Interviewer: The target is an AsnC family transcriptional regulator from Chloroflexota, possibly just one domain of it: MSVKAFILITTKVGKSREVLSRLSEIDSIEAVDSVLGPYDIIAIARANDVNSIGDLVPSMIHPIDGVDRTTTCLSVQKD

The starting binder is an antibody Fv: VH: EVQLVQSGAEVKKPGASVKVSCKASGYTFTTFFIYWVRQAPGQGLEWIGEILPYDGLTNFNEKFKSRATLTVDTSTSTAYLELSSLRSEDTAVYYCARYGKGYYWGQGTLVTVSS VL: DIQMTQSPSSLSASVGDRVTITCKASQNVYLYLAWFQQKPGKAPKGLIYSASTLQSGVPSRFSGSGSGTDFTLTISSLQPEDFATYYCQQGLTPPYTFGQGTKVEIK

A model of the two together, with the target as the first chain:
């Protein structure tokens, strides 16, 4: 049983490509895309439970140089 | 399968340069950093630097920054490390690696620097 | 630079023993900690990434724990093929430094 989340990320000016590549190195990140709009990157994360998603953001995403803000949207759709 | 295949062993004199190649396959070459690591005989692992093939972005261990050049050729999916002004202490096995969705290492390239 | 210090530098153990290797970072690296196994004459092989996630194909007797500055690799029941040198590496900030290595010898 796993939990999926969409993590909406803004980056500091000029950092979006580097941040996207760093996110690709994180195993629990299934996919990353550069996007146009109020966010720069959308990442899809999967973990065993909600607490693991909650830990991912402060422990693996926010520490990345160039990450500015994140918004986490938990999927309620069953896999 | 992700594979990283490196060029063969090199023997160099002090003051020369060496260029090691690392051909990648089995993934989208432009989207992951290529890391370079070396290991002197009987010693531990030392991170040299990295390059992002998408745009050529590099980061270096300051120890090597003045002598190391990292490049890529995206048409052949090949990364290169060039180390100049070689000294005997540069004798080592040089590895390329790609991290993410597992850890993938090249087989290593022995560079021997001797007078 | 973030310094990574492993303990012990070497150890000897019997087949079936529980082996614990520690790695200490000089600064908070969050979960950006990997463990590698290296046998003589071979490239390093990944074991654990993100501090505790087992790489596919690695035997379940290997496990990792910790966060921040203090990390542990455990081999629950040592096997003859586990004779190797083990390295930790932080992955947060360049240069991505390695620990000095821990050599595990089997009696």
């Amino acid at each position: 049983m796993s939990v999926k989340a969409f993590i909406l990320i803004t980056t500091k000016v000029g950092k979006s490509r580097e941040v996207l590549s760093r996110l690709s190195e994180i195993d629990s990140i299934e996919a990353v895309d550069s996007v146009l709009g109020p966010y720069d990157i959308i990442a899809i994360a999967r973990a065993n439970d909600v607490n693991s998603i909650g830990d991912l953001v402060p422990s693996m995403i926010h520490p990345i140089d160039g990450v500015d803000r994140t918004t986490t949207c938990l999927s309620v759709q069953k896999d | 399968e992700v594979q990283l295949v490196q060029s063969g062993a090199e023997v160099k004199k002090p003051g020369a340069s060496v260029k090691v190649s690392c051909k990648a396959s089995g993934y989208t070459f432009t989207t992951f950093f290529i890391y370079w690591v070396r290991q002197a005989p009987g010693q531990g692992l030392e991170w040299i630097g990295e390059i992002l093939p998408y745009d050529g972005l590099t980061n270096f261990n300051e120890k090597f920054k003045s002598r190391a050049t990292l490049t890529v050729d995206t048409s052949t999916s090949t990364a290169y490390l060039e180390l100049s002004s070689l000294r005997s202490e540069d004798t080592a096995v040089y590895y390329c690696a790609r991290y993410g969705k597992g850890y993938y290492w090249g087989q290593g390239t022995l560079v021997t620097v001797s007078s | 630079d973030i310094q990574m210090t492993q303990s012990p530098s070497s150890l000897s153990a019997s087949v079936g023993d529980r082996v614990t290797i520690t790695c200490k970072a000089s600064q908070n690296v969050y979960l950006y900690l990997a463990w590698f196994q290296q046998k003589p004459g071979k490239a390093p092989k990944g074991l654990i990434y993100s501090a505790s996630t087992l790489q596919s194909g690695v035997p379940s007797r290997f496990s990792g724990s910790g966060s921040g500055t203090d990390f542990t690799l455990t081999i629950s029941s040592l096997q003859p093929e586990d004779f190797a040198t083990y390295y930790c590496q932080q992955g947060l900030t360049p240069p991505y430094t390695f620990g000095q290595g821990t050599k595990v010898e089997i009696k």

How does it sit?

Designer: Both the structures and the binding outcomes here come from computation, with nothing measured. Binder residues are marked HC or LC, for heavy or light chain, and numbered sequentially along each; unmarked residues are the target's.

The HC covers a helix, with HC Phe33 against Ser21 and Arg22 and HC Glu50 salt-bridged to Arg22. HC Lys101 hydrogen-bonds to the backbone of the following loop, where LC Tyr49 meets Asp27. LC Tyr30, Leu31, Tyr32 and Leu92 cover Ser59, Met60 and Pro63.

Interviewer: What does HC leucine 57 to glutamine do?

Designer: This CDR-H2 leucine rests against Glu18. The mutant is predicted to bind about as tightly as the parent sequence, which stays. Glutamine keeps the packing and adds a hydrogen bond, perhaps worth little because it competes with water.

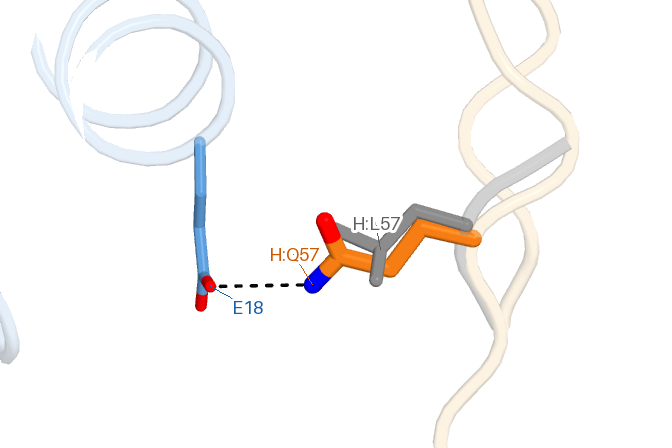
HC leucine 57 to glutamine beside Glu18, with the old side chain gray, the new one orange and the target blue. Each close-up shows one of several predicted models, with close polar atoms joined by dashes; some don't hold up in repeat predictions, and the text doesn't count them.

Interviewer: And LC tyrosine 96 to leucine?

Designer: The tyrosine, in CDR-L3, hydrogen-bonds to Arg22. The calculation is indifferent, so the substitution is not kept. Leucine makes no lasting contact, suggesting that the bond is dispensable.

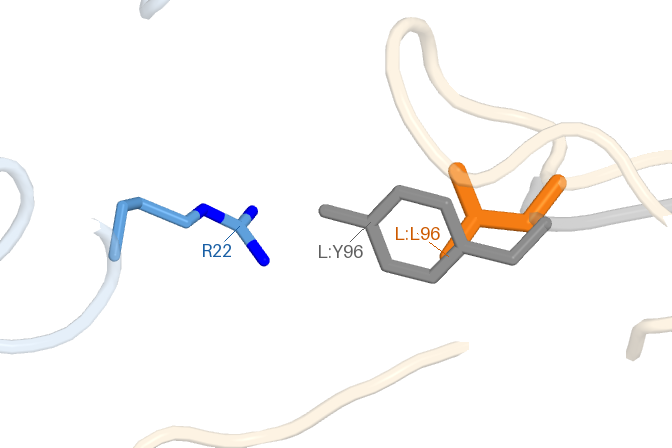
LC tyrosine 96 to leucine beside Arg22.

Interviewer: What about LC leucine 31 to isoleucine with LC tyrosine 96 to glutamate?

Designer: The CDR-L1 leucine lies against Ser59 and Met60, while the tyrosine bonds to Arg22. The pair is strongly disfavored by the calculation and dropped. No reliable pose emerges, and neither substitution can be singled out.

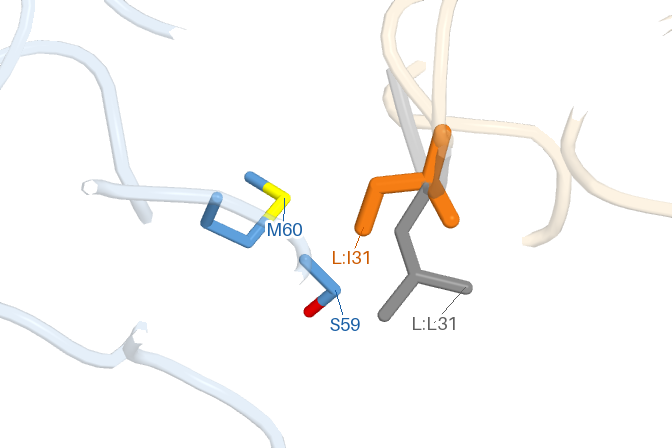
LC leucine 31 to isoleucine beside Ser59 and Met60.

Interviewer: And LC tyrosine 96 to phenylalanine?

Designer: That removes the hydroxyl bonding to Arg22. Predicted binding is essentially unchanged, and the parent sequence stands. The ring packs against Arg22, so again the hydrogen bond looks optional.

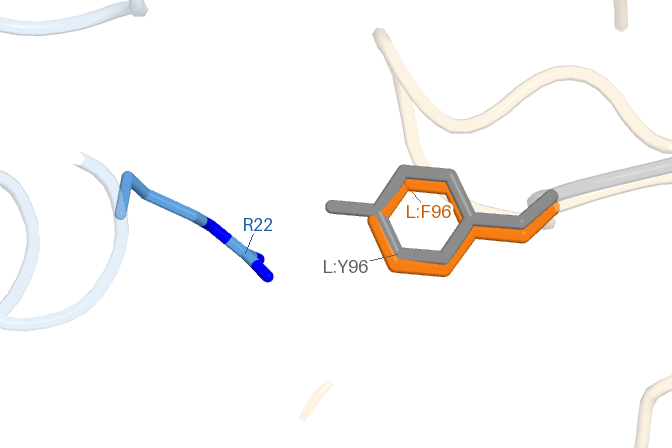
LC tyrosine 96 to phenylalanine beside Arg22.

Interviewer: How about LC leucine 31 to phenylalanine with LC proline 94 to threonine?

Designer: The leucine touches Ser59 and Met60; the CDR-L3 proline has no stable contact. This mutant is predicted to bind much more weakly and is discarded. Its placement is uncertain. Losing proline could loosen the loop, but the two effects cannot be separated.

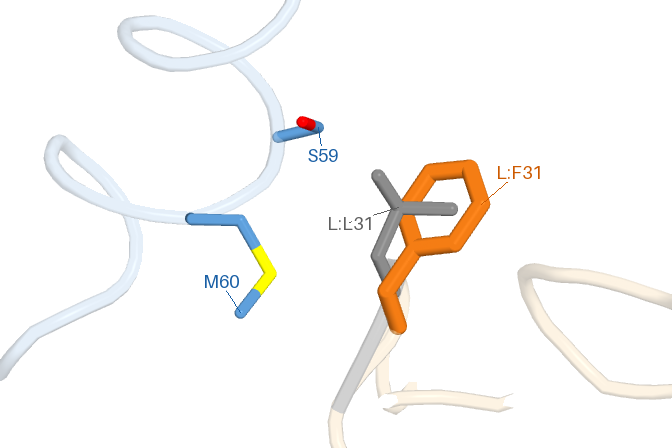
LC leucine 31 to phenylalanine beside Ser59 and Met60.

Interviewer: What happens with HC phenylalanine 33 to leucine?

Designer: That CDR-H1 ring sits against Ser21 and Arg22. Replacing it is predicted to destabilize the complex severely, so it stays. The mutant has no dependable pose; a flat aromatic face may cover this helix better than a branched side chain.

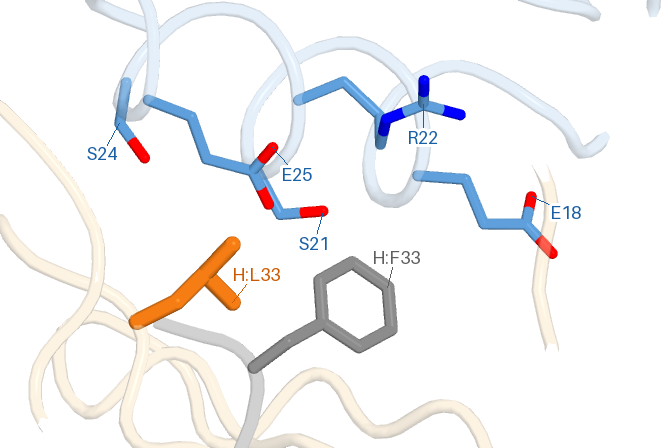
HC phenylalanine 33 to leucine near Glu18, Ser21, Arg22, Ser24 and Glu25.

Interviewer: And HC leucine 52 to methionine?

Designer: This CDR-H2 leucine contacts Ser21. The calculation strongly disfavors methionine, and it is rejected. No clear pose is available to explain why, though leucine's compact shape may matter more than hydrophobicity alone.

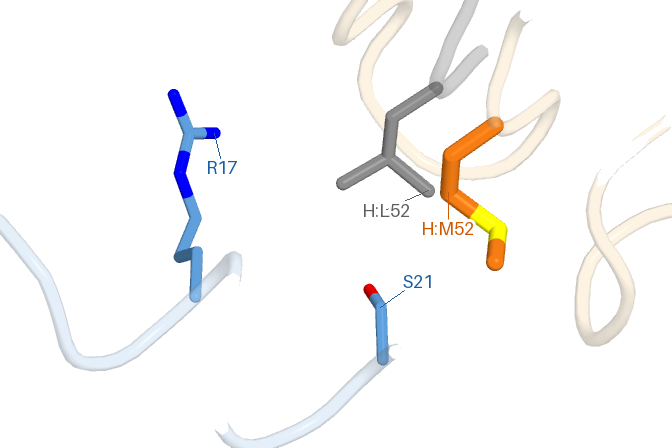
HC leucine 52 to methionine beside Arg17 and Ser21.

Interviewer: What about LC tyrosine 32 to leucine?

Designer: This CDR-L1 tyrosine packs against Met60 and hydrogen-bonds to its backbone. The mutant is predicted to bind far more weakly, so tyrosine remains. The pose is unreliable, but leucine's side chain cannot make that bond, a plausible cause.

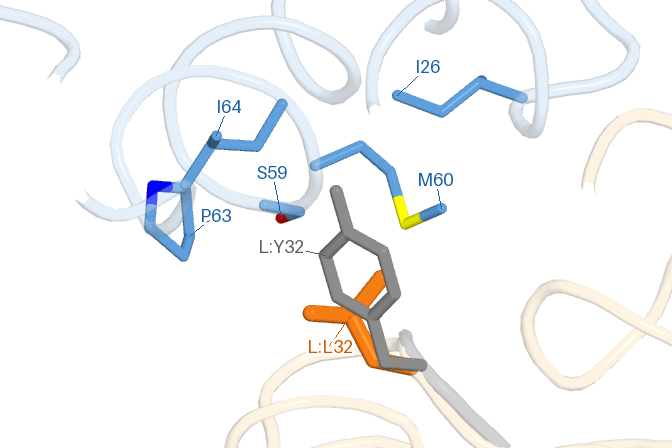
LC tyrosine 32 to leucine, overlaid on the parent's pose, near Ile26, Ser59, Met60, Pro63 and Ile64.

Interviewer: And HC leucine 52 to aspartate with LC leucine 31 to arginine?

Designer: The first touches Ser21, the second Ser59 and Met60. Together the substitutions are predicted to destabilize the complex greatly, and neither is kept. There is no trustworthy pose. Burying either charge could be costly.

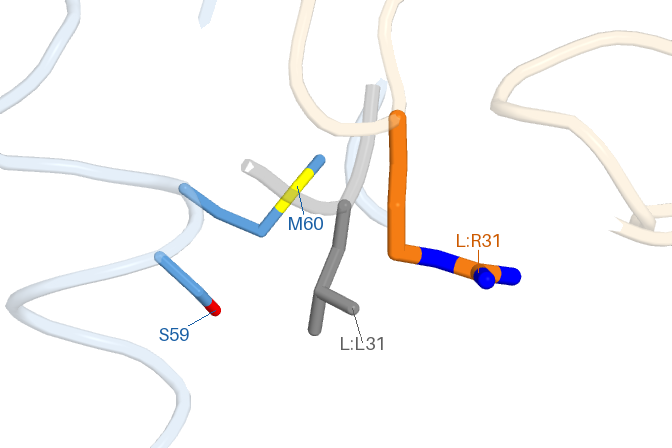
LC leucine 31 to arginine beside Ser59 and Met60.

Interviewer: What does HC glycine 100 to valine do?

Designer: The glycine, in CDR-H3, only grazes Glu25. The calculation rates the mutant about level, so the parent sequence continues. Valine finds no steady partner, and although HC Phe33 reaches Glu18 and HC Lys101 bonds to the Asp27 backbone, these bring no evident benefit.

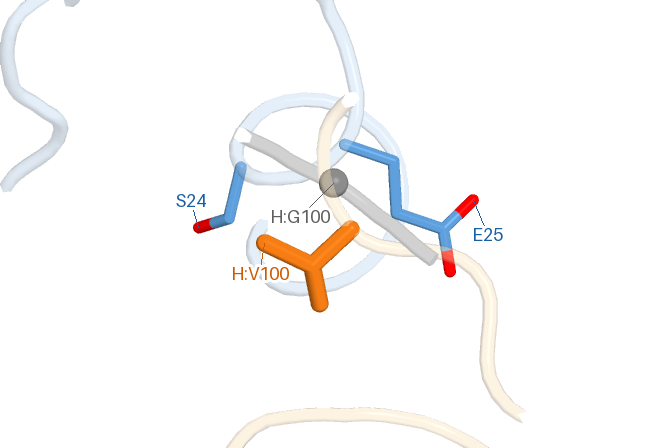
HC glycine 100 to valine near Ser24 and Glu25.

Interviewer: And HC phenylalanine 33 to tyrosine?

Designer: The original ring covers Ser21 and Arg22. Predicted binding hardly moves, and phenylalanine stays. Tyrosine packs against Arg22, while HC Lys101 picks up Glu25. Set beside the leucine result, this suggests the aromatic ring is what counts.

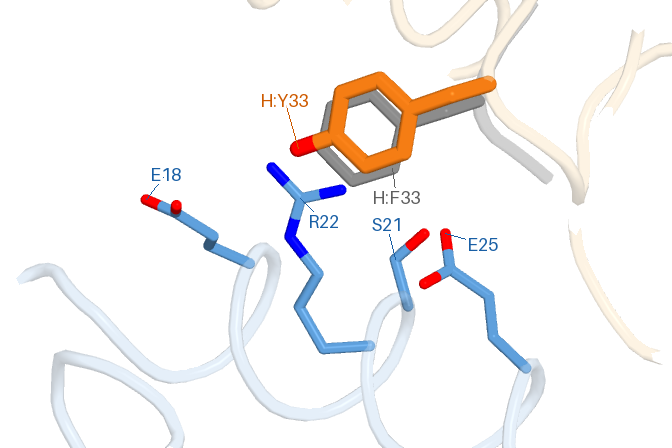
HC phenylalanine 33 to tyrosine near Glu18, Ser21, Arg22 and Glu25.

Interviewer: How about HC glutamate 50 to arginine?

Designer: That reverses the CDR-H2 charge paired with Arg22. The mutant is predicted to bind more tightly and becomes the parent sequence. HC Arg50 forms a salt bridge with Glu18 instead. Arg22 loses its bond to LC Tyr96 but gains one to the LC Gly91 backbone. The new pairings apparently outweigh having two positive charges close together.

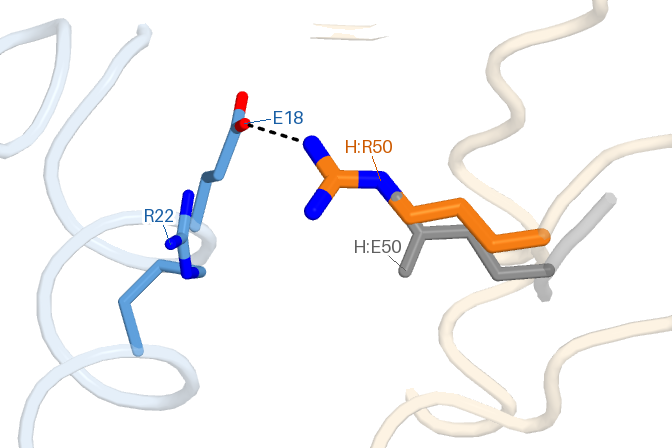
HC glutamate 50 to arginine beside Glu18 and Arg22.

Interviewer: And LC leucine 92 to alanine?

Designer: This CDR-L3 leucine leans on Pro63. Alanine is disfavored by the calculation and not adopted. It merely brushes Arg22, and although LC Tyr96 regains its hydrogen bond, the lost nonpolar contact with Pro63 probably matters more.

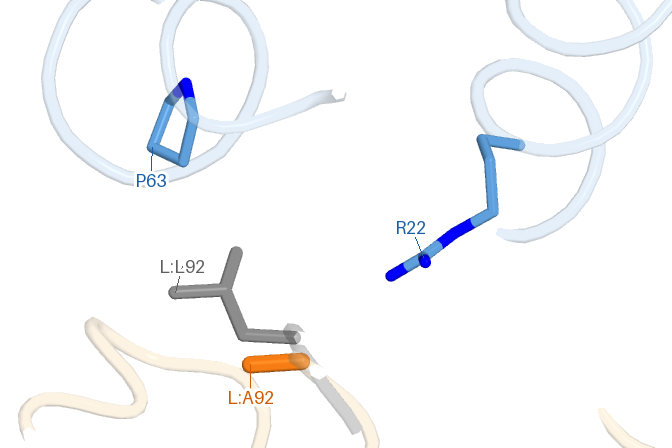
LC leucine 92 to alanine near Arg22 and Pro63.

Interviewer: What about HC leucine 52 to phenylalanine with LC leucine 31 to serine?

Designer: HC Leu52 now touches Arg17 and Ser21, and LC Leu31 still covers Ser59 and Met60. The mutant is predicted to bind more weakly and is set aside. Phenylalanine keeps only Ser21, while serine scarcely reaches its neighbors. Either loss of packing could be responsible.

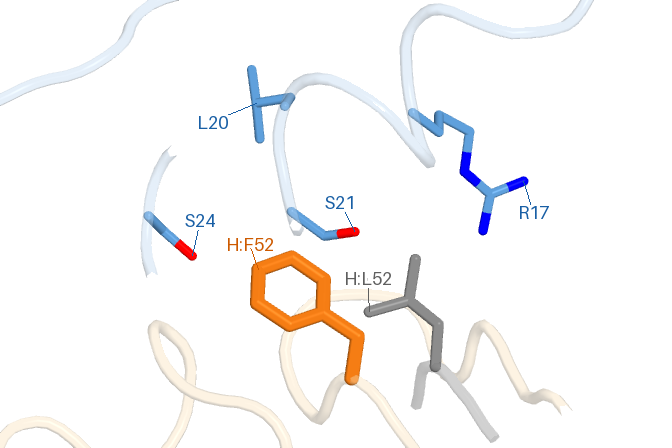
HC leucine 52 to phenylalanine near Arg17, Leu20, Ser21 and Ser24.

Interviewer: And HC phenylalanine 32 to leucine with HC leucine 57 to glutamine?

Designer: In this parent, the CDR-H1 phenylalanine skims Ser24 and Glu25, and the leucine rests on Glu18. The pair is predicted to stabilize the complex, and both are carried forward. HC Leu32 skims the same residues, and HC Gln57 lightly touches Arg17 and Glu18. Hydrogen bonds return from HC Tyr54 to Arg17 and from LC Tyr96 to Arg22, so the gain may be indirect. Glutamine alone was neutral, but in a different parent, so neither substitution can take the credit.

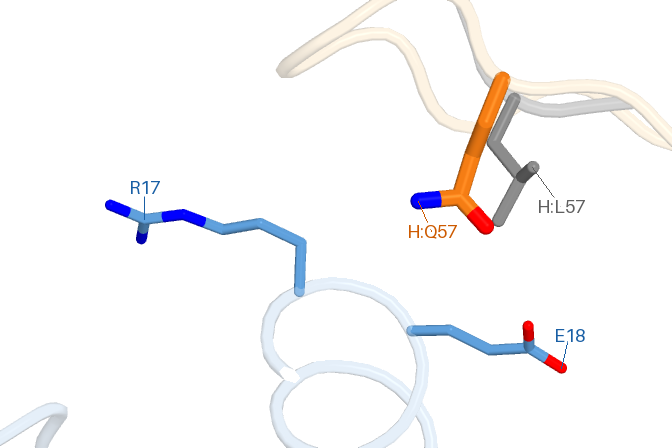
HC leucine 57 to glutamine beside Arg17 and Glu18.

Interviewer: What does HC tyrosine 99 to histidine do?

Designer: This CDR-H3 tyrosine makes only glancing contact with Glu25. Histidine is favored by the calculation, giving a new parent sequence. It packs against Glu25, which also gains a hydrogen bond from HC Tyr35. The smaller polar ring may accommodate the glutamate better, enough to offset HC Leu52 leaving Ser21 and HC Lys101 losing its Ile26 backbone bond.

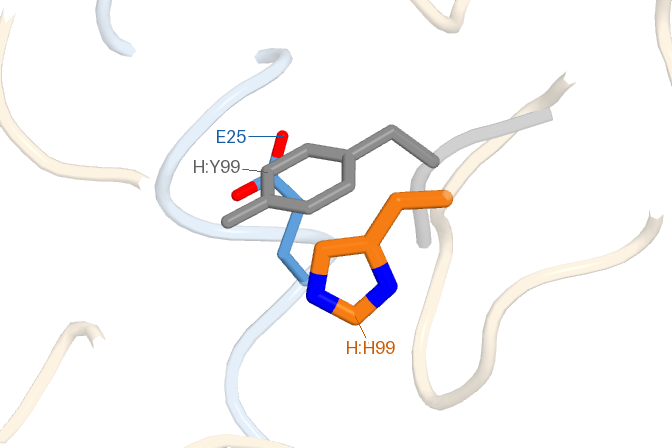
HC tyrosine 99 to histidine beside Glu25.

Interviewer: And LC tyrosine 32 to leucine in this background?

Designer: The tyrosine still packs against Met60 and bonds to its backbone. Once more the mutant is predicted to bind much more weakly and is dropped. Leucine does contact Met60, joined by LC Ser50, but the hydrogen bond is gone. Nonpolar contact alone seems insufficient.

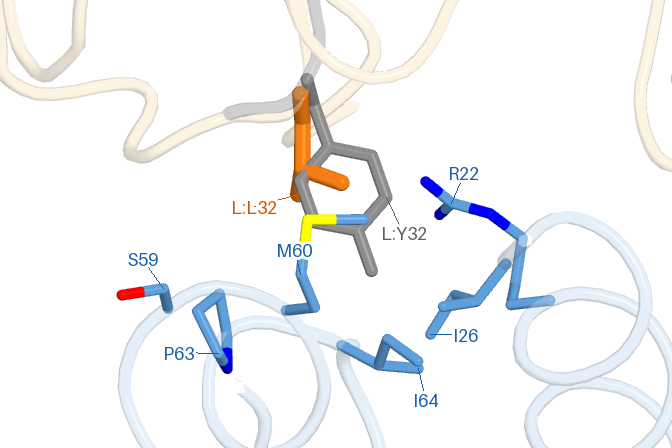
LC tyrosine 32 to leucine near Arg22, Ile26, Ser59, Met60, Pro63 and Ile64.

Interviewer: How about LC leucine 31 to tyrosine?

Designer: The leucine lies across Ser59 and Met60. The calculation shows no real preference, so the parent sequence holds. Tyrosine covers the same residues, suggesting there is room for a ring and cautioning against blaming bulk for the earlier phenylalanine pair.

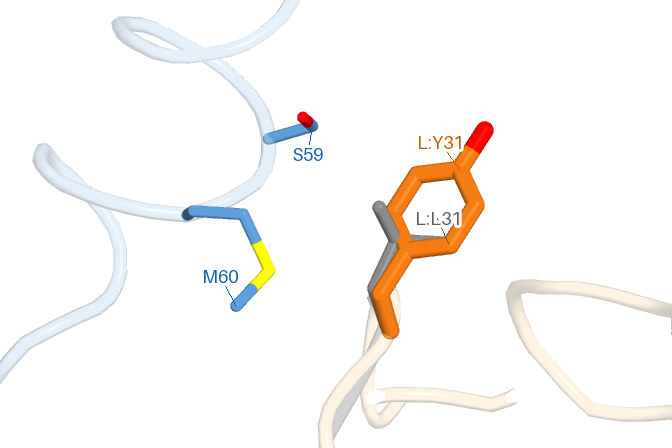
LC leucine 31 to tyrosine beside Ser59 and Met60.

Interviewer: Which design is best overall?

Designer: The one with HC phenylalanine 32 to leucine, glutamate 50 to arginine, leucine 57 to glutamine and tyrosine 99 to histidine, and an unchanged LC. It has a confidently modeled interface and is predicted to bind far more tightly than the start.

Its sequence is: VH: EVQLVQSGAEVKKPGASVKVSCKASGYTFTTLFIYWVRQAPGQGLEWIGRILPYDGQTNFNEKFKSRATLTVDTSTSTAYLELSSLRSEDTAVYYCARHGKGYYWGQGTLVTVSS VL: DIQMTQSPSSLSASVGDRVTITCKASQNVYLYLAWFQQKPGKAPKGLIYSASTLQSGVPSRFSGSGSGTDFTLTISSLQPEDFATYYCQQGLTPPYTFGQGTKVEIK

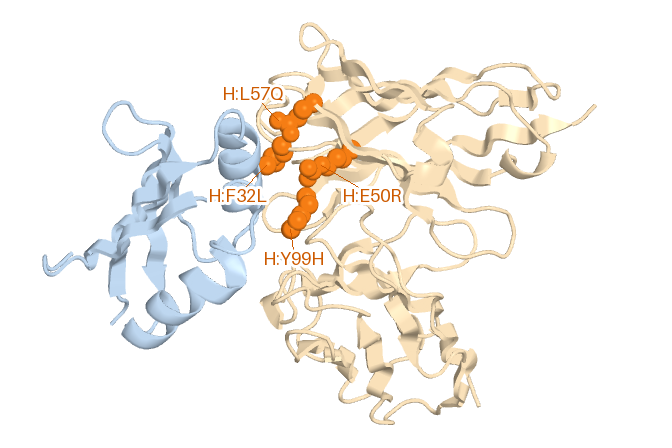
The final complex, with the target pale blue, the binder pale orange and the substituted side chains as orange spheres.

Interviewer: So what does this target want from a binder?

Designer: Along the Arg17 to Glu25 helix, the predictions favor an aromatic ring at HC 33, leucine at HC 52, arginine at HC 50 to pair with Glu18, and histidine at HC 99 against Glu25. HC Leu32 and HC Gln57 are favored as a pair. HC Lys101 and LC Tyr49 hold the adjoining loop, though neither was varied.

On the other patch, they favor tyrosine at LC 32 to bond with the Met60 backbone, leucine at LC 92 against Pro63, and leucine or tyrosine at LC 31. LC 96 and HC 100 tolerate some change, with no predicted gain.

They argue against replacing the HC 33 or LC 32 rings with leucine, shrinking LC 92, putting methionine at HC 52, or charging HC 52 and LC 31 together.